# Fitting a nanobody to bat uteroglobin

A protein surface that mixes oily side chains with charged ones poses an awkward chemical problem. A binder gains by covering the oily groups, but it pays for every nearby charge or backbone amide that loses its water without finding a new partner. This site on uteroglobin from microbats (Microchiroptera) is such a surface, with leucine, isoleucine, proline and phenylalanine set among aspartates, arginines and a lysine.

Here a script mutated a nanobody step by step, always working from the best design so far, called the parent. However plausible they look, all the structures and binding effects were computed, and none was measured.

Target sequence: MKLALSLLLVTLALCCSDANAKTCPALQNEARAFLLDIKPLFHSILKTFPAPEPAYHSTMAVKYCVDRMSFSNRHKIYDVVEAIVDKCNE

Starting nanobody: QVQLQESGGGLVQPGGSLRLSCAASGSDSRIYSAGWYRQAPGKQRELVAAINADGSPIYADSVKGRFTISRDNAKNTVYLQMNSLKPEDTAVYYCTAAIVNEAGEYWGQGTQVTVSS

In silico complex, binder last:
Amino acid sequence: MKLALSLLLVTLALCCSDANAKTCPALQNEARAFLLDIKPLFHSILKTFPAPEPAYHSTMAVKYCVDRMSFSNRHKIYDVVEAIVDKCNE
Amino acid sequence: QVQLQESGGGLVQPGGSLRLSCAASGSDSRIYSAGWYRQAPGKQRELVAAINADGSPIYADSVKGRFTISRDNAKNTVYLQMNSLKPEDTAVYYCTAAIVNEAGEYWGQGTQVTVSS
Repeated sequence: MKLALSLLLVTLALCCSDANAKTCPALQNEARAFLLDIKPLFHSILKTFPAPEPAYHSTMAVKYCVDRMSFSNRHKIYDVVEAIVDKCNE
Repeated sequence: QVQLQESGGGLVQPGGSLRLSCAASGSDSRIYSAGWYRQAPGKQRELVAAINADGSPIYADSVKGRFTISRDNAKNTVYLQMNSLKPEDTAVYYCTAAIVNEAGEYWGQGTQVTVSS
């Protein structure tokens, strides 16, 4: 379970290292929904990105694991994401 | 302890309307995001509508234009206004929510909606 969450965080970090970080508000909203929203709201955002069906299924499986954390801990993780994005946009 | 309580179900004729309510109760039981699912006998549970923290909704295609999800944060309550009801809307409707400071998603017991002439 830690590996799946780590893979998502690495993916988010790679997106933030893009030279055009200001064009990632859709990915920031996806991270918020991944961490904080109920599953159908996250799923609707996820489906706006073209991907093979197995990728959607795998990502939703990770979301099930993420939701076992308390909301408070998930929100702390999102605060770190937000801080990283803010630094990249300076 | 956080509990979700659905209300507003019942028997209604085709073309009629019902308003479902889902109230969260308990100490510090604030709803972050919420949704409604339904399950007809012998069928899989399906999403009906969901609403995020800023009030932005999503709907299943089968209910778009007929159902409206809304929330009242002061009452810690989510509503589903169901208009132009059809017999195929007959199901048990379940509320689900992510609650601030809680793990997982909470579910209510369900409320029966029956559309029959």

Residues are numbered sequentially along each chain, without an antibody numbering scheme.

In the starting model, all three of the nanobody's binding loops met the target. CDR1 lay against target R32, L36, D37, I38 and F71, while CDR2 covered target L41 and S44. CDR3 reached target I38, K39, D67 and F71, and the nanobody's framework rested on target P40.

## Step 1: A98->V/E102->G

In CDR3, A98 only grazed target L36 and I38, while E102 shared a backbone hydrogen bond with target F71. With A98->V/E102->G, predicted binding improved, and this design became the parent.

V98 packed against target I38 and F71, and G102 kept the backbone bond, which needs no side chain. Valine probably filled a gap between two hydrophobic groups, though either mutation could have supplied the gain.

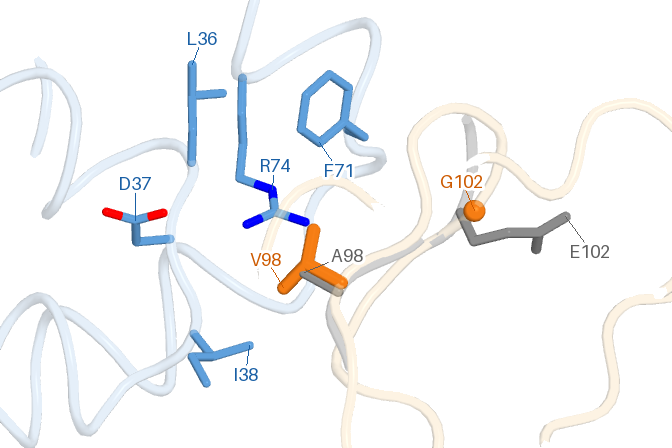
A98->V/E102->G near target L36, I38 and F71, with old side chains in gray, new ones in orange and target residues in blue. Throughout, dashed lines are the polar contacts of just the one model drawn; the text goes by what most predictions agree on, which may be fewer bonds.

## Step 2: G35->Y

G35 in CDR1 made only glancing contact with target I38. The change was to tyrosine, and the modelled hold on the target became far looser.

No reliable bound arrangement emerged. A large aromatic ring probably could not fit where glycine had been.

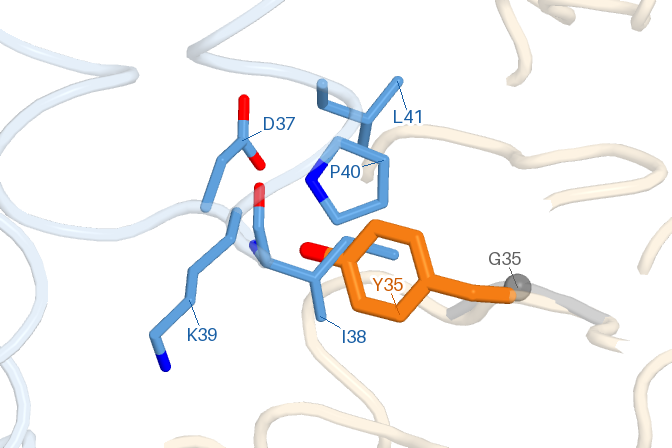
G35->Y overlaid on the parent's pose, beside target residues D37 through L41.

## Step 3: S33->D/E105->M

The parent's S33, in CDR1, hydrogen-bonded to target D37 and the backbone of I38. E105, in CDR3, formed a salt bridge with target K39 and bonded to its backbone. Both also leaned on target I38. When S33->D/E105->M was tried, binding dropped sharply, per the model.

The nanobody could not be placed with confidence. Aspartate may have repelled target D37, and methionine could not have kept the salt bridge.

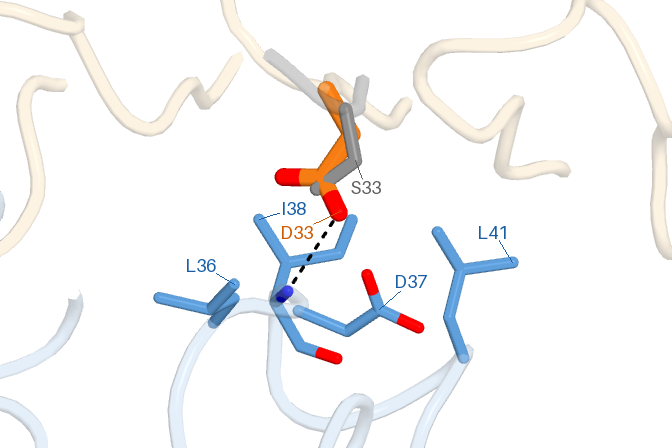
S33->D with target L36, D37, I38 and L41.

## Step 4: N52->L/V100->F

N52 in CDR2 rested on target L41, and V100 in CDR3 on target F71. With N52->L/V100->F, predicted binding weakened greatly.

The complex was too uncertain to read contacts from. Both new side chains suited their hydrophobic neighbors chemically, so shape or bulk may have been the obstacle.

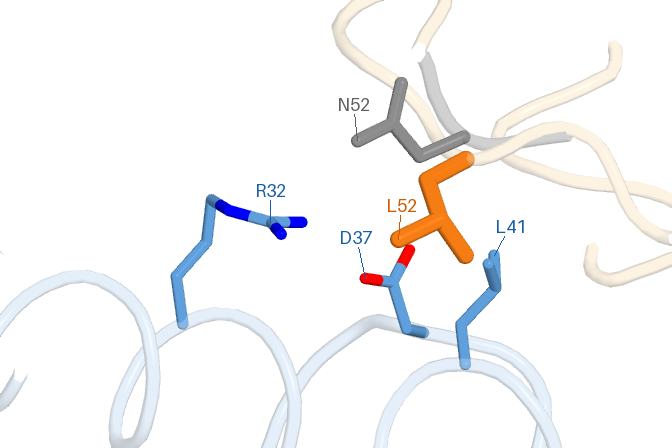
N52->L overlaid on the parent's pose, near target R32, D37 and L41.

## Step 5: A34->V/A97->V

A34 in CDR1 and A97 in CDR3 each just brushed target I38. Both changed to valine, and the computed hold became much looser.

The model found no convincing pose. These positions usually face into a nanobody's core, where branched side chains might have distorted the support for the loops.

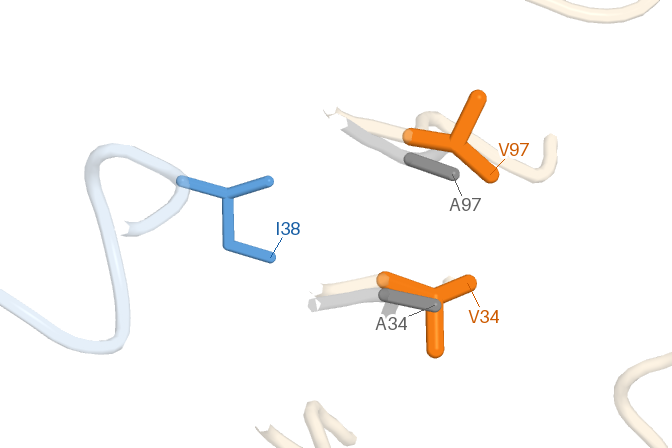
A34->V/A97->V beside target I38.

## Step 6: S33->M/I58->Q

The binder's S33 bonded to target D37 and I38, while I58 in CDR2 lay against target L41 and S44. The script tried S33->M/I58->Q, and modelled binding fell steeply.

No dependable contacts could be assigned. Methionine lacks serine's hydroxyl and glutamine is more polar than isoleucine, so either could have removed something useful.

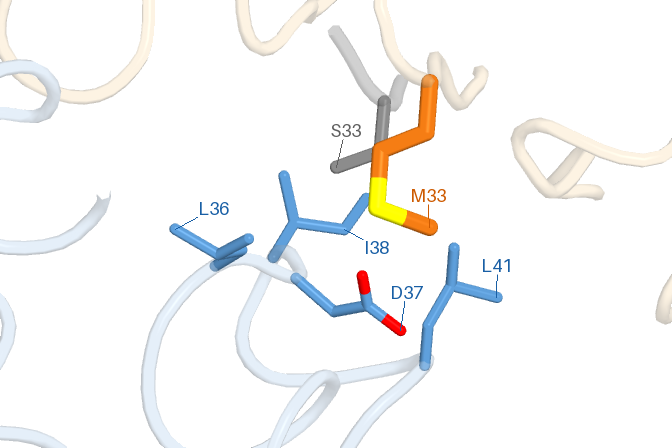
S33->M with target L36, D37, I38 and L41.

## Step 7: N52->Q/E105->Q

The binder's N52 touched target L41, and its E105 paired with target K39 while sitting near the like charge of target D67. With N52->Q/E105->Q, predicted binding weakened severely.

Q52 stayed on target L41 and added a hydrogen bond to target R32. Q105 still touched target I38 but lost both the salt bridge and the backbone bond to K39, and the binder's S33 no longer packed against target I38. Losing the links to the lysine seems the likeliest cause, although Q52 may have contributed.

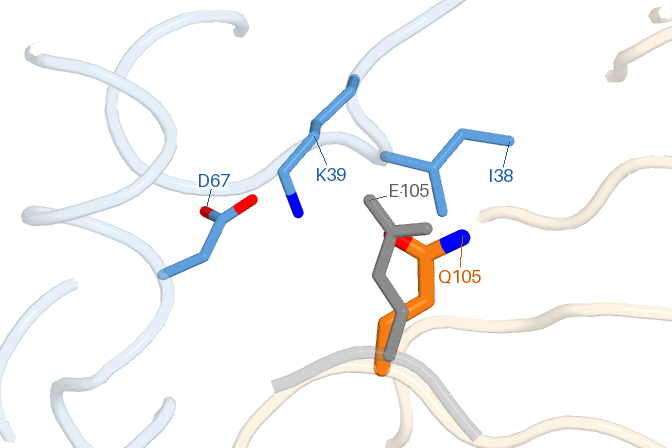
E105->Q with target I38, K39 and D67.

## Step 8: V98->N

The parent's V98 sat against target I38 and F71. The change to asparagine left the predicted hold neither clearly tighter nor looser, and the parent kept valine.

N98 retained both packing partners and hydrogen-bonded to the backbone of target L36 and D37. Elsewhere, the binder's S33 and E105 lost their packing on target I38, and E105 lost its bond to the target K39 backbone. The gains and losses may simply have cancelled.

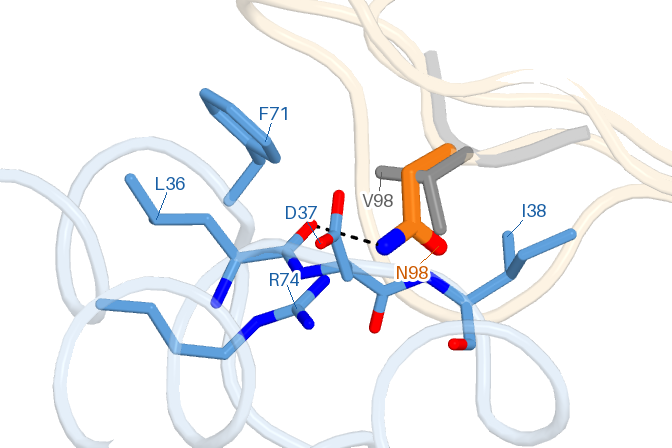
V98->N among target L36, D37, I38 and F71.

## Step 9: I51->R/G102->A

I51 in CDR2 scarcely reached target L41, and G102 in CDR3 made the backbone bond to target F71. When I51->R/G102->A was tried, binding dropped, per the model.

Both positions kept their contacts, and the binder's S33 and N52 even gained interactions with target D37. The contacts did not explain the loss.

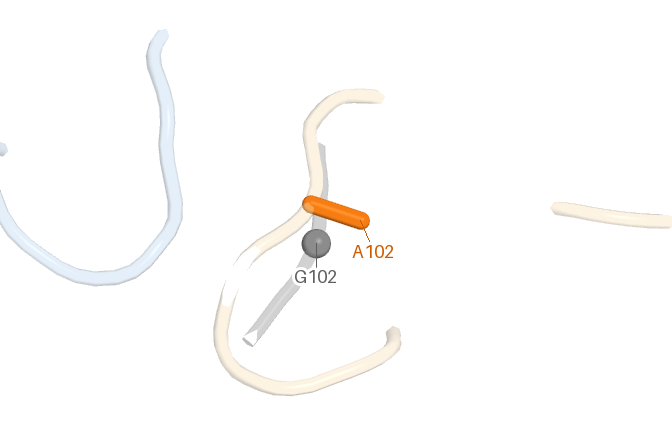
G102->A, with no target residue close enough to be drawn.

## Step 10: G104->D/E105->W

In CDR3, G104 bonded backbone to backbone with target D67, next to E105 and its salt bridge to target K39. With G104->D/E105->W, computed binding weakened drastically.

There was no trustworthy pose to inspect. Aspartate would have brought a negative charge toward target D67, while tryptophan would have traded the salt bridge for bulk.

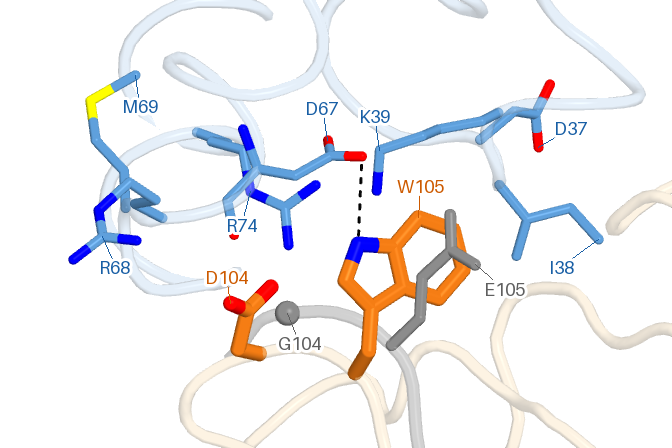
G104->D/E105->W near target I38, K39, D67 and R68.

## Step 11: S33->L/I99->L

The binder's S33 hydrogen-bonded to target D37 and I38, whereas I99 in CDR3 hardly met target F71. Both changed to leucine, and the predicted grip became far looser.

The model could not settle on a complex. Putting a larger, nonpolar group in serine's polar niche is the more obvious suspect, but L99 was not tested alone.

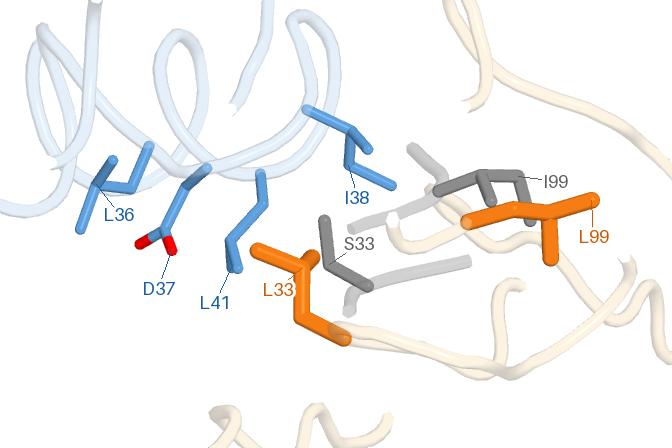
S33->L/I99->L with target L36, D37, I38 and L41.

## Step 12: S33->K/I99->K

The same binder pair, S33 by target D37 and I38 and I99 at the fringe of target F71, was next tried as lysines. Modelled binding dropped a long way.

The placement was again uncertain. Lysine might seem a natural partner for target D37, but it was probably too long for a space that serine already spanned. The charge at binder position 99 may also have mattered.

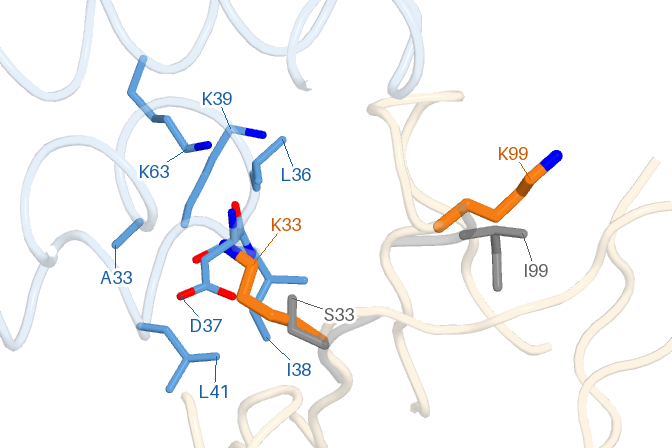
S33->K/I99->K overlaid on the parent's pose, with target residues including D37, I38, K39 and K63.

## Step 13: G104->L

The binder's G104 met target D67 through a backbone hydrogen bond. With G104->L alone, predicted binding weakened greatly.

No credible pose remained. Together with step 10, this suggested that the position needed glycine's small size or its unusual backbone freedom. A backbone contact can still depend on which residue makes it.

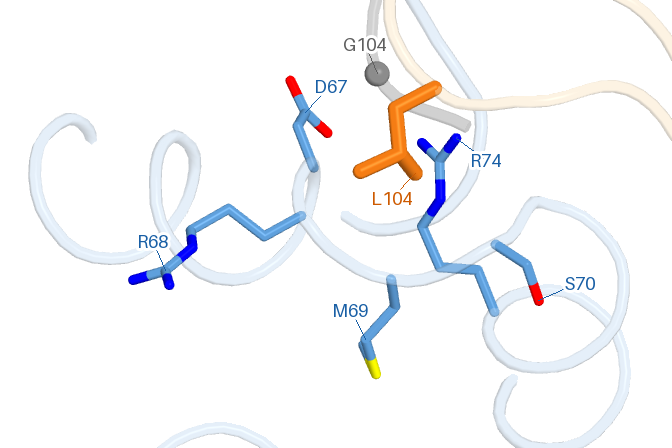
G104->L beside target D67, R68, M69, S70 and R74.

## Step 14: S33->N/I51->V

The binder's S33 bonded to target D37 and I38, and its I51 skimmed target L41. The change was S33->N/I51->V, and the computed hold was looser.

N33 preserved serine's hydrogen bonds and packed against target D37, I38 and L41. However, the binder's neighboring Y32 lost its bond to target R32 and its packing on target D37. The larger asparagine may have nudged the tyrosine aside, though V51 could share the blame.

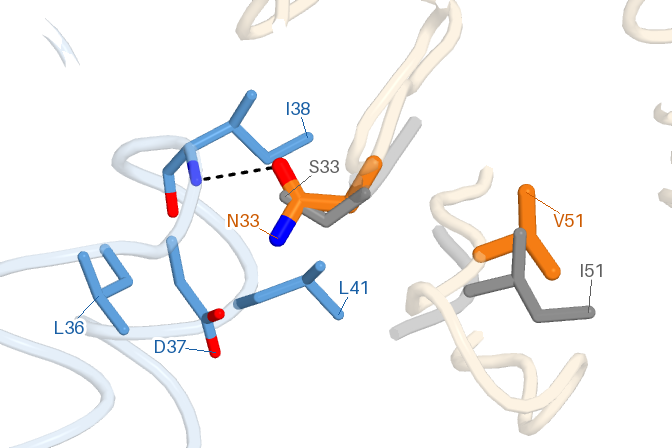
S33->N/I51->V with target L36, D37, I38 and L41.

## Step 15: I58->D

I58 in CDR2 covered target L41 and S44. Aspartate was tried there, and binding fell heavily, per the model.

D58 hydrogen-bonded to target S44 but gave up the packing. One polar bond was probably poor compensation for uncovering a leucine and placing a charge beside it.

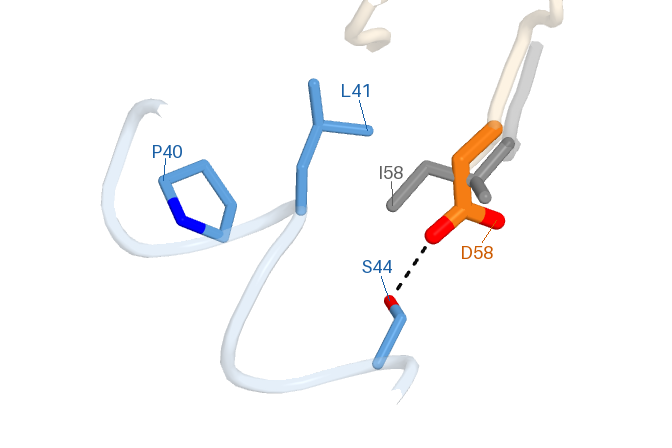
I58->D with target P40, L41 and S44.

## Step 16: S33->E/A50->P

The binder's S33 engaged target D37 and I38, and A50 in CDR2 sat against target L41. With S33->E/A50->P, predicted binding weakened sharply.

The model offered no firm arrangement. Glutamate may have crowded and repelled target D37, and proline, which lacks a backbone NH, may have disturbed the nanobody's strand.

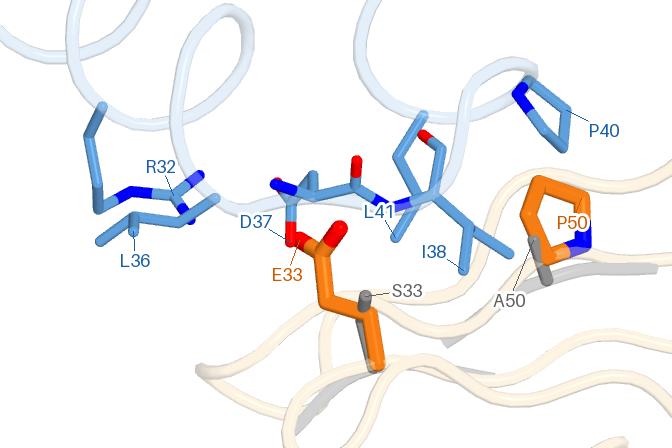
S33->E/A50->P overlaid on the parent's pose, near target D37, I38, P40 and L41.

## Step 17: I51->F

The binder's I51 had only marginal contact with target L41. The change to phenylalanine loosened the modelled hold.

F51 touched the target just as faintly, so the contacts gave no explanation. All three variants carrying a mutation here fared worse, which may reflect a role for isoleucine in supporting CDR2.

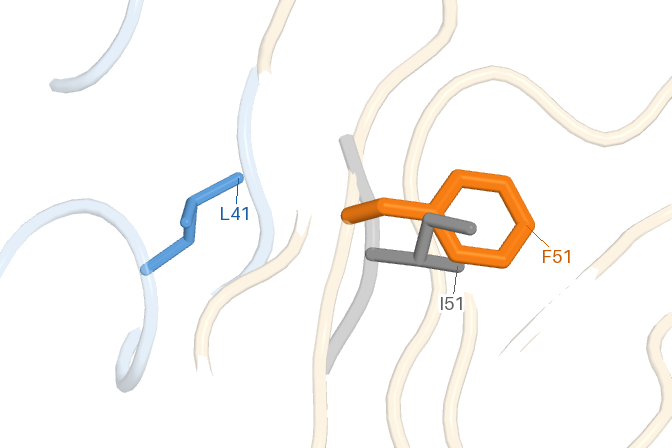
I51->F beside target L41.

## Step 18: V100->R

V100 in CDR3 lay against target F71. Arginine was tried, and binding rose, per the model, making this the new parent.

R100 still packed on target F71, and no new salt bridge appeared, so the contacts left the cause open. Arginine's long chain and flat, charged tip can both lie favorably against an aromatic ring while remaining partly in water.

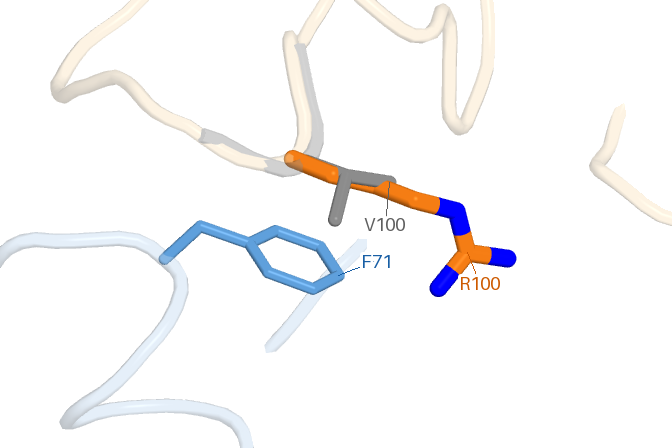
V100->R beside target F71.

## Step 19: N52->S/N101->G

In the new parent, N52 in CDR2 only brushed target D37 and L41, and N101 in CDR3 had no persistent target contact. With N52->S/N101->G, predicted binding improved, and both mutations were kept.

S52 merely grazed target L41 and G101 gained no lasting partner, so direct contacts did not account for the result. Serine may have relieved crowding, or glycine may have eased the CDR3 turn.

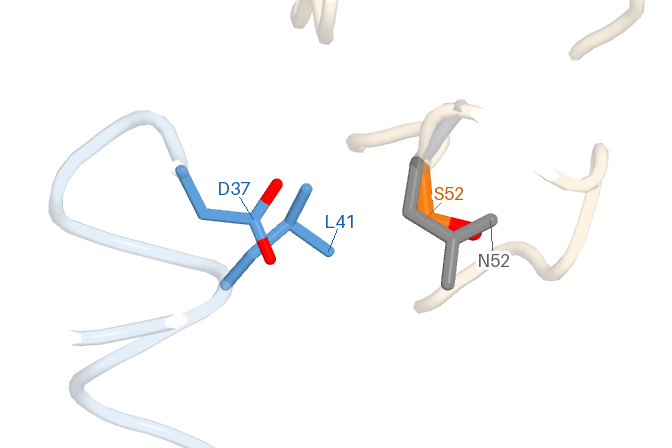
N52->S with target D37 and L41.

## The final design

The best design came from step 19 and carried N52->S/A98->V/V100->R/N101->G/E102->G. Its predicted binding was far better than that of the starting nanobody, and its interface was modelled with confidence.

Final sequence: QVQLQESGGGLVQPGGSLRLSCAASGSDSRIYSAGWYRQAPGKQRELVAAISADGSPIYADSVKGRFTISRDNAKNTVYLQMNSLKPEDTAVYYCTAVIRGGAGEYWGQGTQVTVSS

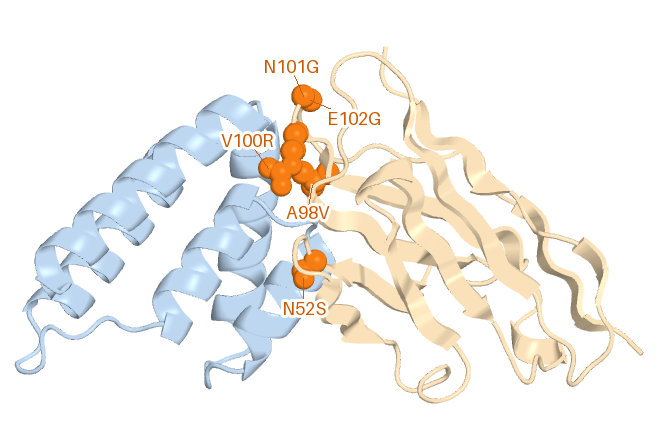
The whole final complex, with the target in pale blue, the binder in pale orange and the side chains that differ from the start as orange spheres.

## What this target wants from a binder

The predictions favored compact nonpolar side chains over the target's oily groups. Binder L47, A50 and I58 covered target P40 and L41, and binder V98 met target I38 and F71, although asparagine did about as well there. At binder position 100, also against target F71, arginine was preferred to valine.

They also favored closely fitted polar partners. Binder Y32 bonded to target R32 while packing on target L36, D37 and F71. The small hydroxyl of binder S33 suited target D37 and the I38 backbone, and the acidic binder E105 paired with target K39. Every variant that replaced S33 or E105 lost predicted binding, though each carried a second mutation.

In CDR3, glycines at 102 and 104 made backbone bonds to target F71 and D67. Small residues at binder positions 52 and 101 were favored as a pair.

The predictions argued against bulk at binder G35 or G104, a negative charge at I58, and replacing I51 or enlarging A34 and A97 together. Extra hydrogen bonds brought no predicted gain when they came at the cost of existing packing or the salt bridge.